# Tuning a minibinder against CutA

The target is CutA, a bacterial divalent-cation tolerance protein.

Target sequence: MSVNVILCTVPKYEVARNIALALVENNIAACVNIVPSVTSVYRWEGKTETDQECQLLIKTTAEKVEQAYLLVKSQHPYDVPEWLVIPNVDGSPEYLRWIQNQTRQTKDGPRKLIK

Starting binder sequence: GERLEEFYEEFRELFRELDEDQRDFIVRLIVNALYDRADDDERERLQRIRRYVLEEGGLSDDEMRELAEIAAKYLSDDSLDFILSLMERGIEDQ

Modelled complex:
């Protein structure tokens, strides 16, 4: 089970917090870091845009990436949100094992999302 | 294939037991995840399904089948199982 880190920006902290809670409570991510203020500079429809956003760092495993995307897309306000998957992340064996253990799905894990 | 038929049968049964808010959530979860990956024809179908559930509080058998077909085309078996588990939890919490 390779460890992956996912980069995803959201426009508001409250959205970021709700997404992070949903991911962790459903064992889809072991941990989500929320960086509350990043400046995004990019080209969109021929114009240079500058936005203030929150950056999520989602710590999970390769098997959970698609489920993470399902949850994020259900709550993300943008049509094309940032979604970048850094695969095969190395680290201390103890920390990697912790991520793997926290994302291991049980029969009770994913059933808590609705309501 | 065989996975599609298994998914569709269980999805249909569970979807009918959901309330209107839960149906809206499940349709939004699937449509939002697939819209970027879908082709133009599939996007039109997803948009029609999204509008229909908002207006009617449910889906016809044909619309449930169509949604299941697009989901099974793009999502892994584990993700399809995750969706079914969300629906099961929704029913238990009613």
């Amino acid at each position: 089970m390779s460890v992956n880190v996912i980069l995803c920006t959201v426009p508001k902290y409250e959205v970021a917090r709700n997404i992070a809670l949903a991911l962790v409570e459903n064992n889809i991510a072991a941990c989500v870091n929320i960086v509350p203020s990043v400046t995004s500079v990019y080209r969109w429809e021929g114009k240079t845009e500058t936005d203030q956003e929150c950056q999520l760092l989602i710590k999970t495993t390769a098997e959970k990436v698609e489920q993470a995307y399902l949850l994020v897309k259900s709550q993300h306000p943008y049509d094309v949100p940032e979604w970048l998957v850094i695969p095969n992340v190395d680290g201390s064996p103890e920390y990697l094992r912790w991520i793997q253990n926290q994302t291991r799905q049980t029969k009770d894990g994913p059933r808590k999302l609705i309501k | 294939g065989e996975r599609l038929e298994e998914f569709y049968e269980e999805f249909r049964e569970l979807f009918r037991e959901l309330d209107e808010d839960q149906r809206d959530f499940i349709v939004r979860l699937i449509v939002n995840a697939l819209y970027d990956r879908a082709d133009d024809d599939e996007r039109e179908r997803l948009q029609r399904i999204r509008r229909y559930v908002l207006e009617e509080g449910g889906l016809s058998d044909d619309e449930m089948r169509e949604l299941a077909e697009i989901a099974a085309k793009y999502l892994s078996d584990d993700s399809l199982d995750f969706i079914l588990s969300l629906m099961e939890r929704g029913i238990e919490d009613q």

All structures and binding outcomes here are computed predictions, not measurements.

## Round 1

The binder takes three swaps: Phe25 to Ser, Tyr74 to Trp and Leu75 to Met. Phe25 rests against target Leu113 and Ile114, Tyr74 grazes target Glu66, and Leu75 lies against target Glu66 and Leu70.

Predicted affinity falls sharply, so the starting design remains the baseline. The variant has no reliable modelled placement. Trading an aromatic ring for a small polar group plausibly costs hydrophobic contact, but any of the swaps could be responsible.

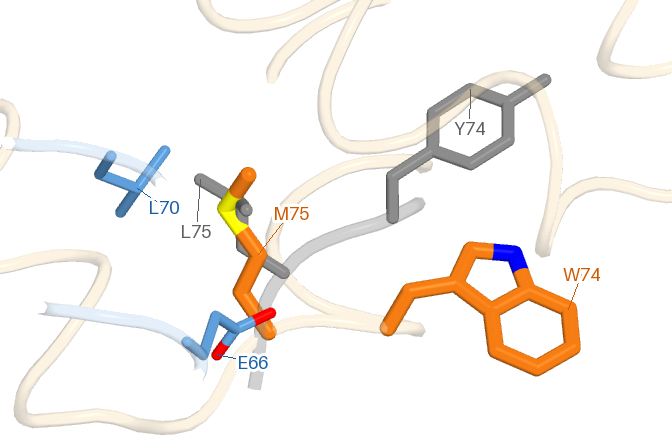
Binder Leu75 to Met and Tyr74 to Trp near target Glu66 and Leu70, with old side chains gray, new ones orange and target residues blue. These views use one predicted model apiece and draw its polar contacts as dashes; only those that persist from model to model count as bonds in the text.

## Round 2

Binder Leu75 to His is tried alone. The leucine sits in a loop, touching target Glu66 and Leu70.

The variant scores far below the baseline, and its position on the target becomes uncertain. A flat, polar imidazole is probably a poor substitute for an aliphatic side chain beside target Leu70.

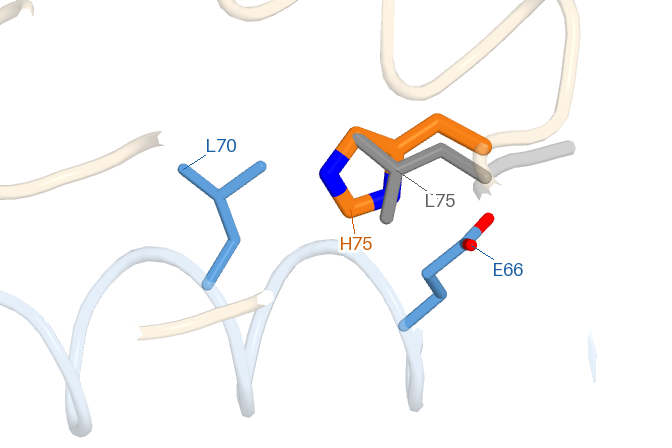
Binder Leu75 to His, with target Glu66 and Leu70.

## Round 3

This round combines binder Phe25 to Met, Arg37 to Lys and Leu75 to Ile. Phe25 meets target Leu113 and Ile114, Arg37 forms a salt bridge with target Glu66, and Leu75 contacts target Glu66 and Leu70.

Predicted affinity falls steeply, and no dependable binding mode emerges. Each swap preserves charge or hydrophobicity, which suggests that shape and reach matter at one or more of these positions.

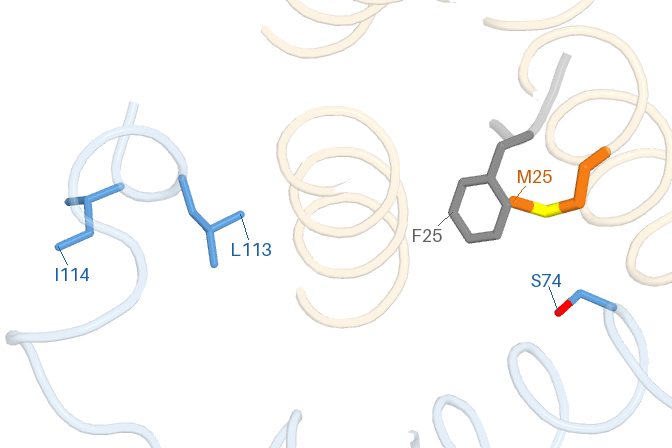
Binder Phe25 to Met, with target Ser74, Leu113 and Ile114.

## Round 4

The binder swaps are Phe82 to Leu, Arg89 to Lys and Asp93 to Glu, all in the last helix. Phe82 nestles among target Ile28, Gln67 and Leu71, Arg89 leans on target Arg111, and Asp93 has no lasting target contact.

Predicted affinity holds about level, and the baseline is kept. The binder shifts: Leu82 touches target Ile28, Gln67, Leu70 and Ile114, while Lys89 meets target Ile114 and Lys115, hydrogen bonding to the latter's backbone. Glu93 stays clear of the target.

Elsewhere, binder Glu10 gains a salt bridge to target Arg111, and binder Ser85 gains a hydrogen bond to the target Lys112 backbone and contact with target Ile114. Binder Asn32 loses its hydrogen bond to the target Lys73 backbone. Gains and losses apparently cancel.

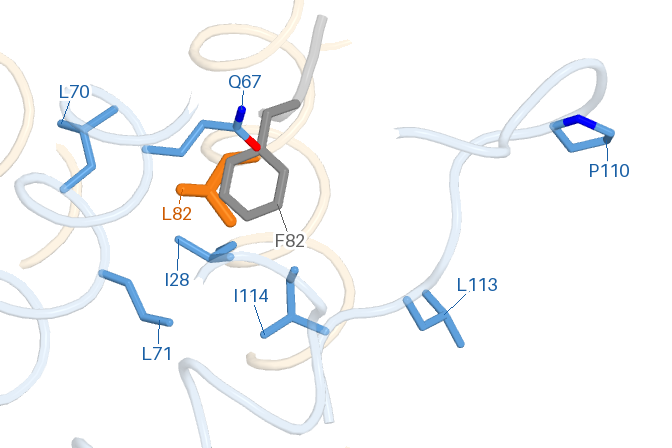
Binder Phe82 to Leu, with target Ile28, Gln67, Leu70, Leu71 and Ile114.

## Round 5

The only swap is binder Arg28 to Tyr, in the second helix. The arginine hydrogen bonds to the backbone of target Ser74.

This design scores well below the baseline, a large drop that leaves its docking unresolved. Arginine's long, flexible side chain can deliver a donor to a backbone carbonyl, and a rigid ring probably cannot match that geometry.

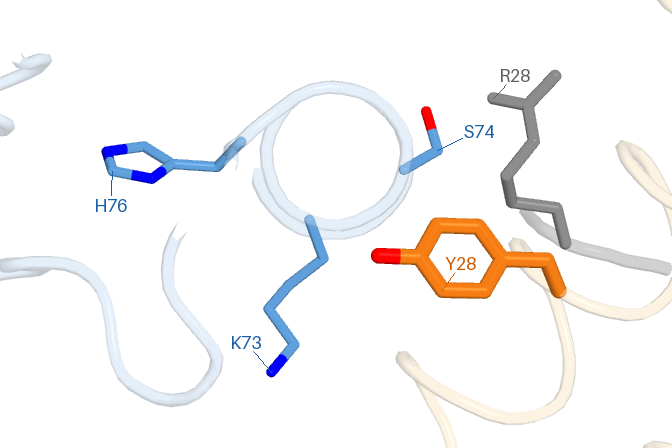
Binder Arg28 to Tyr, with target Lys73, Ser74 and His76.

## Round 6

Binder Ser79 to Glu comes with Arg89 to Asn. Ser79 sits against target Glu66 and hydrogen bonds to it, while Arg89 lies along target Arg111.

A large fall in predicted affinity follows, with no trustworthy complex. Glu79 would put a negative charge beside target Glu66, a likely repulsion, though the shorter side chain at 89 may also contribute.

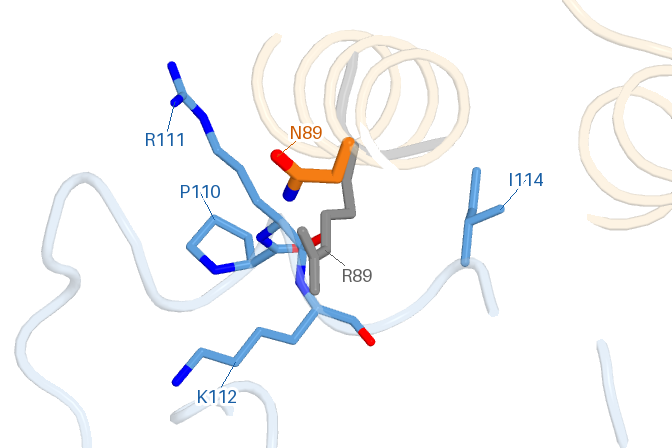
Binder Arg89 to Asn, overlaid on the baseline pose, with target Pro110, Arg111 and Lys112.

## Round 7

Binder Asn32 to Pro is paired with Phe82 to Asn. Asn32 touches target Lys73 and hydrogen bonds to its backbone. Phe82 contacts target Ile28, Gln67 and Leu71.

The pair scores far below the baseline and cannot be placed with confidence. Proline may distort the second helix, and asparagine offers little to a largely hydrophobic patch. Either could account for the loss.

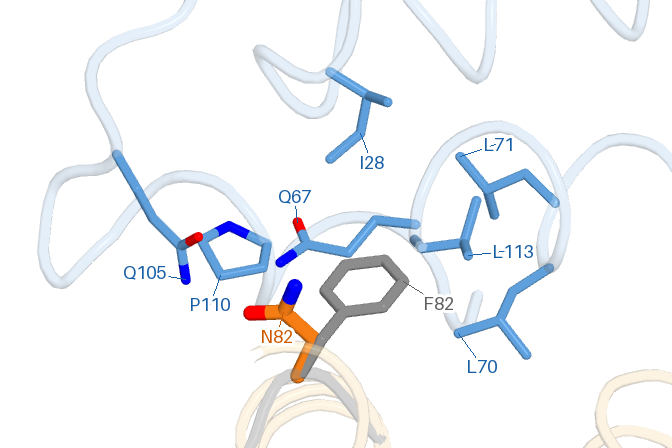
Binder Phe82 to Asn, overlaid on the baseline pose, with target Ile28, Gln67, Leu70 and Leu71.

## Round 8

Next come binder Leu29 to Gly, Ala33 to Leu and Leu75 to Phe. All three original residues touch target Leu70, with Leu29 also reaching target Ser74 and Leu75 reaching target Glu66.

Predicted affinity falls heavily, and the binding arrangement is unclear. Removing a side chain at 29 while enlarging those at 33 and 75 may leave both a gap and crowding around target Leu70.

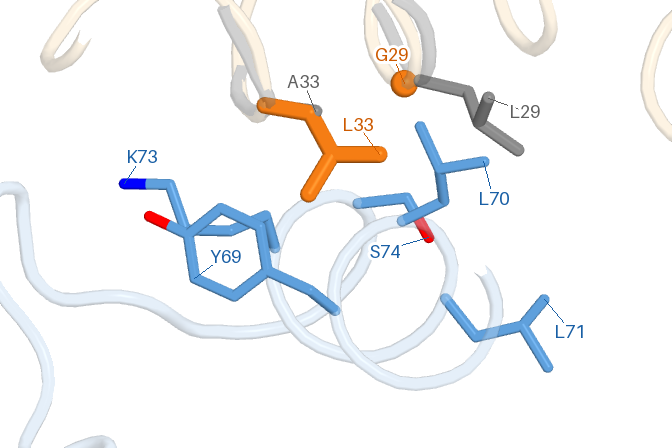
Binder Ala33 to Leu and Leu29 to Gly, overlaid on the baseline pose, with target Tyr69, Leu70 and Ser74.

## Round 9

The swaps are binder Leu29 to Lys and Tyr74 to Trp. Leu29 covers target Leu70 and Ser74, whereas Tyr74 only brushes target Glu66.

The result scores far below the baseline, without a settled placement. Burying a charge against target Leu70 would be costly, but Trp74, also present in round 1, cannot be ruled out.

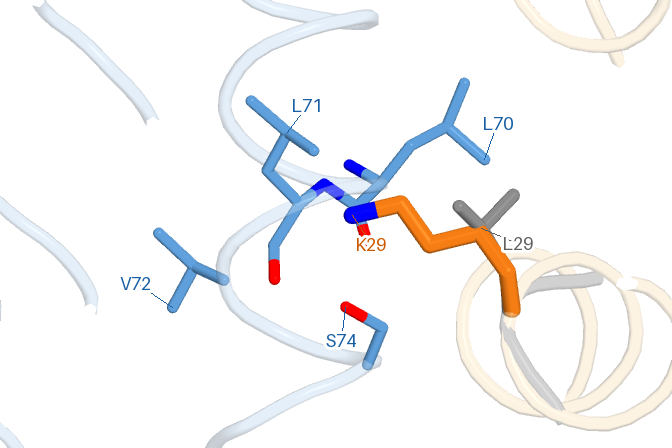
Binder Leu29 to Lys, overlaid on the baseline pose, with target Leu70, Leu71 and Ser74.

## Round 10

Binder Asp36 to Arg joins Phe82 to Asp. Asp36 makes only glancing contact with target Tyr69, Lys73 and Asp79, while Phe82 fits against target Ile28, Gln67 and Leu71.

Predicted affinity falls by a wide margin, and the modelled complex is unreliable. A carboxylate probably suits the greasy patch at 82 poorly, in line with round 7. The effect of Arg36 cannot be separated.

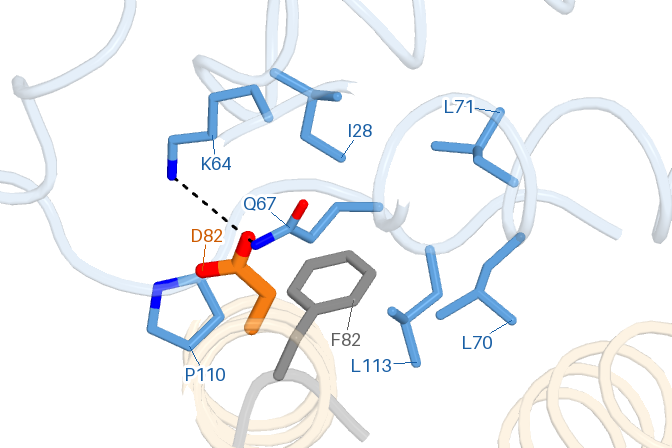
Binder Phe82 to Asp, with target Ile28, Gln67, Leu70 and Leu71.

## Round 11

This variant carries binder Leu29 to Ala, Leu75 to Met and Ser76 to Thr. Both leucines contact target Leu70, and Ser76 hydrogen bonds to target Glu66 through its backbone and side chain.

It scores far below the baseline and finds no convincing position on the target. Alanine may leave target Leu70 poorly covered, or the two loop swaps may disturb the bonds to target Glu66.

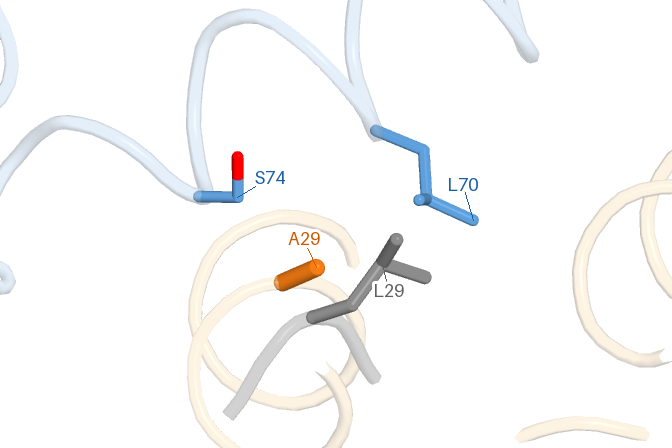
Binder Leu29 to Ala, with target Leu70 and Ser74.

## Round 12

Binder Leu29 to Ile is the sole swap, replacing the side chain that meets target Leu70 and Ser74 with its isomer.

Predicted affinity falls, plainly though less steeply than in the earlier losses, and the placement is again doubtful. Size and hydrophobicity are nearly unchanged, so shape is the likely cause: isoleucine branches closer to the backbone, which can alter both contact and helix stability.

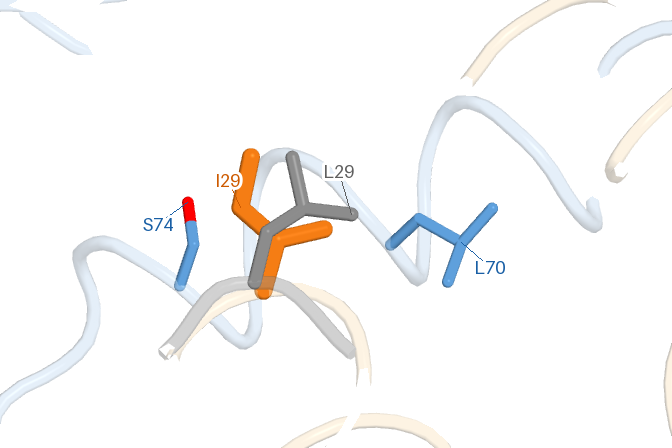
Binder Leu29 to Ile, with target Leu70 and Ser74.

## Round 13

Three binder positions become aromatic: Leu29 to Phe, Ser79 to Tyr and Arg89 to Trp. Leu29 touches target Leu70 and Ser74, Ser79 hydrogen bonds to target Glu66, and Arg89 contacts target Arg111.

The design scores far below the baseline, with its binding mode undetermined. The rings may be too bulky for these sites, especially in place of a small serine, but no single swap can be blamed.

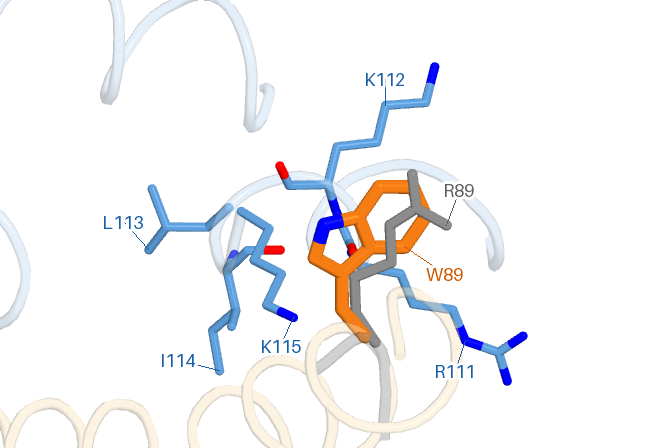
Binder Arg89 to Trp, overlaid on the baseline pose, with target Arg111, Lys112 and Leu113.

## Round 14

Binder Asn32 to Tyr and Asp36 to Tyr lie a turn apart on the second helix. Asn32 touches target Lys73 and bonds to its backbone, while Asp36 skims target Tyr69, Lys73 and Asp79.

Predicted affinity rises, and this variant becomes the baseline. Tyr32 keeps contact with target Lys73 but gives up the hydrogen bond. Tyr36 lies against target Asp79 and Val80 and hydrogen bonds to Asp79, and binder Arg28 now also rests on target Ser74. Replacing an acid near target Asp79 with a ring bearing a donor is a plausible source of the gain, although neither swap is tested alone.

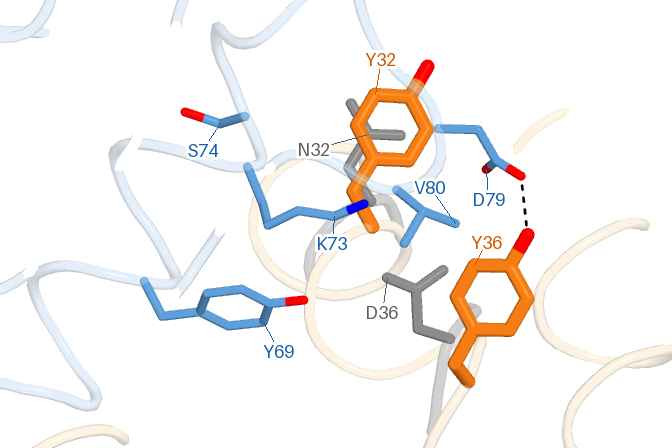
Binder Asn32 to Tyr and Asp36 to Tyr, with target Lys73, Asp79 and Val80.

## Round 15

The binder swaps are Tyr32 to Asn, Arg45 to Val and Asp81 to Leu. Tyr32 leans on target Lys73, while Arg45 and Asp81 have no persistent target contacts.

The variant scores above the baseline, and all three swaps carry forward. The pose shifts, and Asn32 regains its bond to the target Lys73 backbone, adding another to that residue from its own backbone. Leu81 meets target Leu113, and Val45 makes no steady contact. The hydrogen bonds and the new hydrophobic contact may both help. Tyr32 is evidently dispensable in this combination.

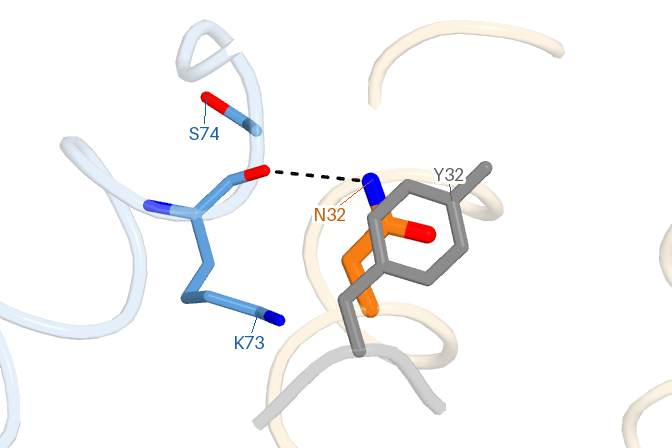
Binder Tyr32 to Asn, with target Lys73 and Ser74.

## Round 16

Binder Ala33 to Gly removes a methyl group that, in the current baseline, presses against target Tyr69 and Leu70.

Predicted affinity rises, making this the new baseline. Gly33 only lightly touches target Tyr69, Leu70 and Lys73, so added contact does not explain the gain. Less bulk may let the helices sit together more comfortably, which would also fit the loss with Leu33 among the swaps of round 8.

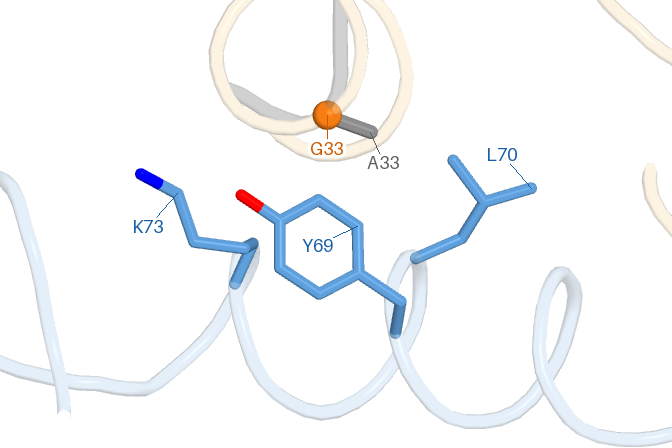
Binder Ala33 to Gly, with target Tyr69, Leu70 and Lys73.

## Round 17

Binder Ser85 to Leu alters a residue in the last helix that rests against target Pro110.

Predicted affinity is essentially unchanged, and the baseline keeps Ser85. Leu85 forms no stable target contact, suggesting that the serine's contact contributes little and that extra hydrophobic bulk finds no partner here.

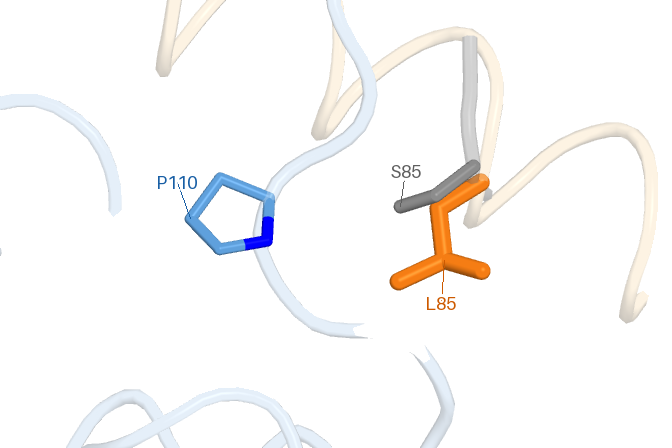
Binder Ser85 to Leu, with target Pro110.

## The resulting design

The best design is that of round 16, which scores far above the start and has a confidently predicted interface. Its net swaps are Ala33 to Gly, Asp36 to Tyr, Arg45 to Val and Asp81 to Leu.

Final binder sequence: GERLEEFYEEFRELFRELDEDQRDFIVRLIVNGLYYRADDDEREVLQRIRRYVLEEGGLSDDEMRELAEIAAKYLSDDSLLFILSLMERGIEDQ

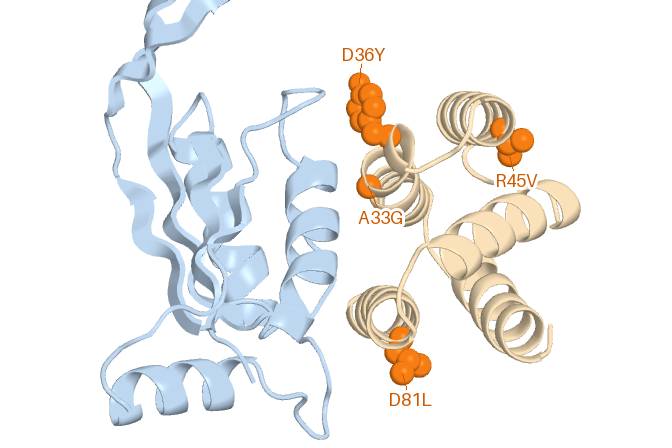
The whole final complex, with the target pale blue, the binder pale orange and side chains that differ from the start as orange spheres.

## What CutA wants from a binder

The predictions favor a close fit along the target helix running through Glu66 to Ser74. Binder Leu29 and Leu75 cover target Leu70, and even the single swaps to Ile29 or His75 lower predicted affinity. Nearby, position 33 does best with glycine. Binder Phe82 contacts target Asn26, Ile28, Gln67 and Leu71, and appears to need a sizeable hydrophobic side chain, since leucine is tolerated in combination.

Polar partners frame this core. Target Glu66 takes a salt bridge from binder Arg37 and hydrogen bonds from binder Ser76 and Ser79. Binder Arg28 and Asn32 bond to the backbone of target Ser74 and Lys73, respectively, and binder Tyr36 extends the interface to target Asp79 and Val80.

On the target's terminal loop, binder Phe25 and Leu86 meet Leu113, while binder Arg89 lies along Pro110 to Lys112 and makes backbone hydrogen bonds. Binder Leu81 no longer shows a steady contact in the final model, so its contribution, like that of Val45, remains uncertain.

The predictions argue against reshaping the leucines at binder 29 and 75 or replacing Arg28 with tyrosine. On weaker evidence from combined swaps, they also disfavor polar residues at 82, acidic or bulky ones at 79, added bulk at 33 and proline at 32.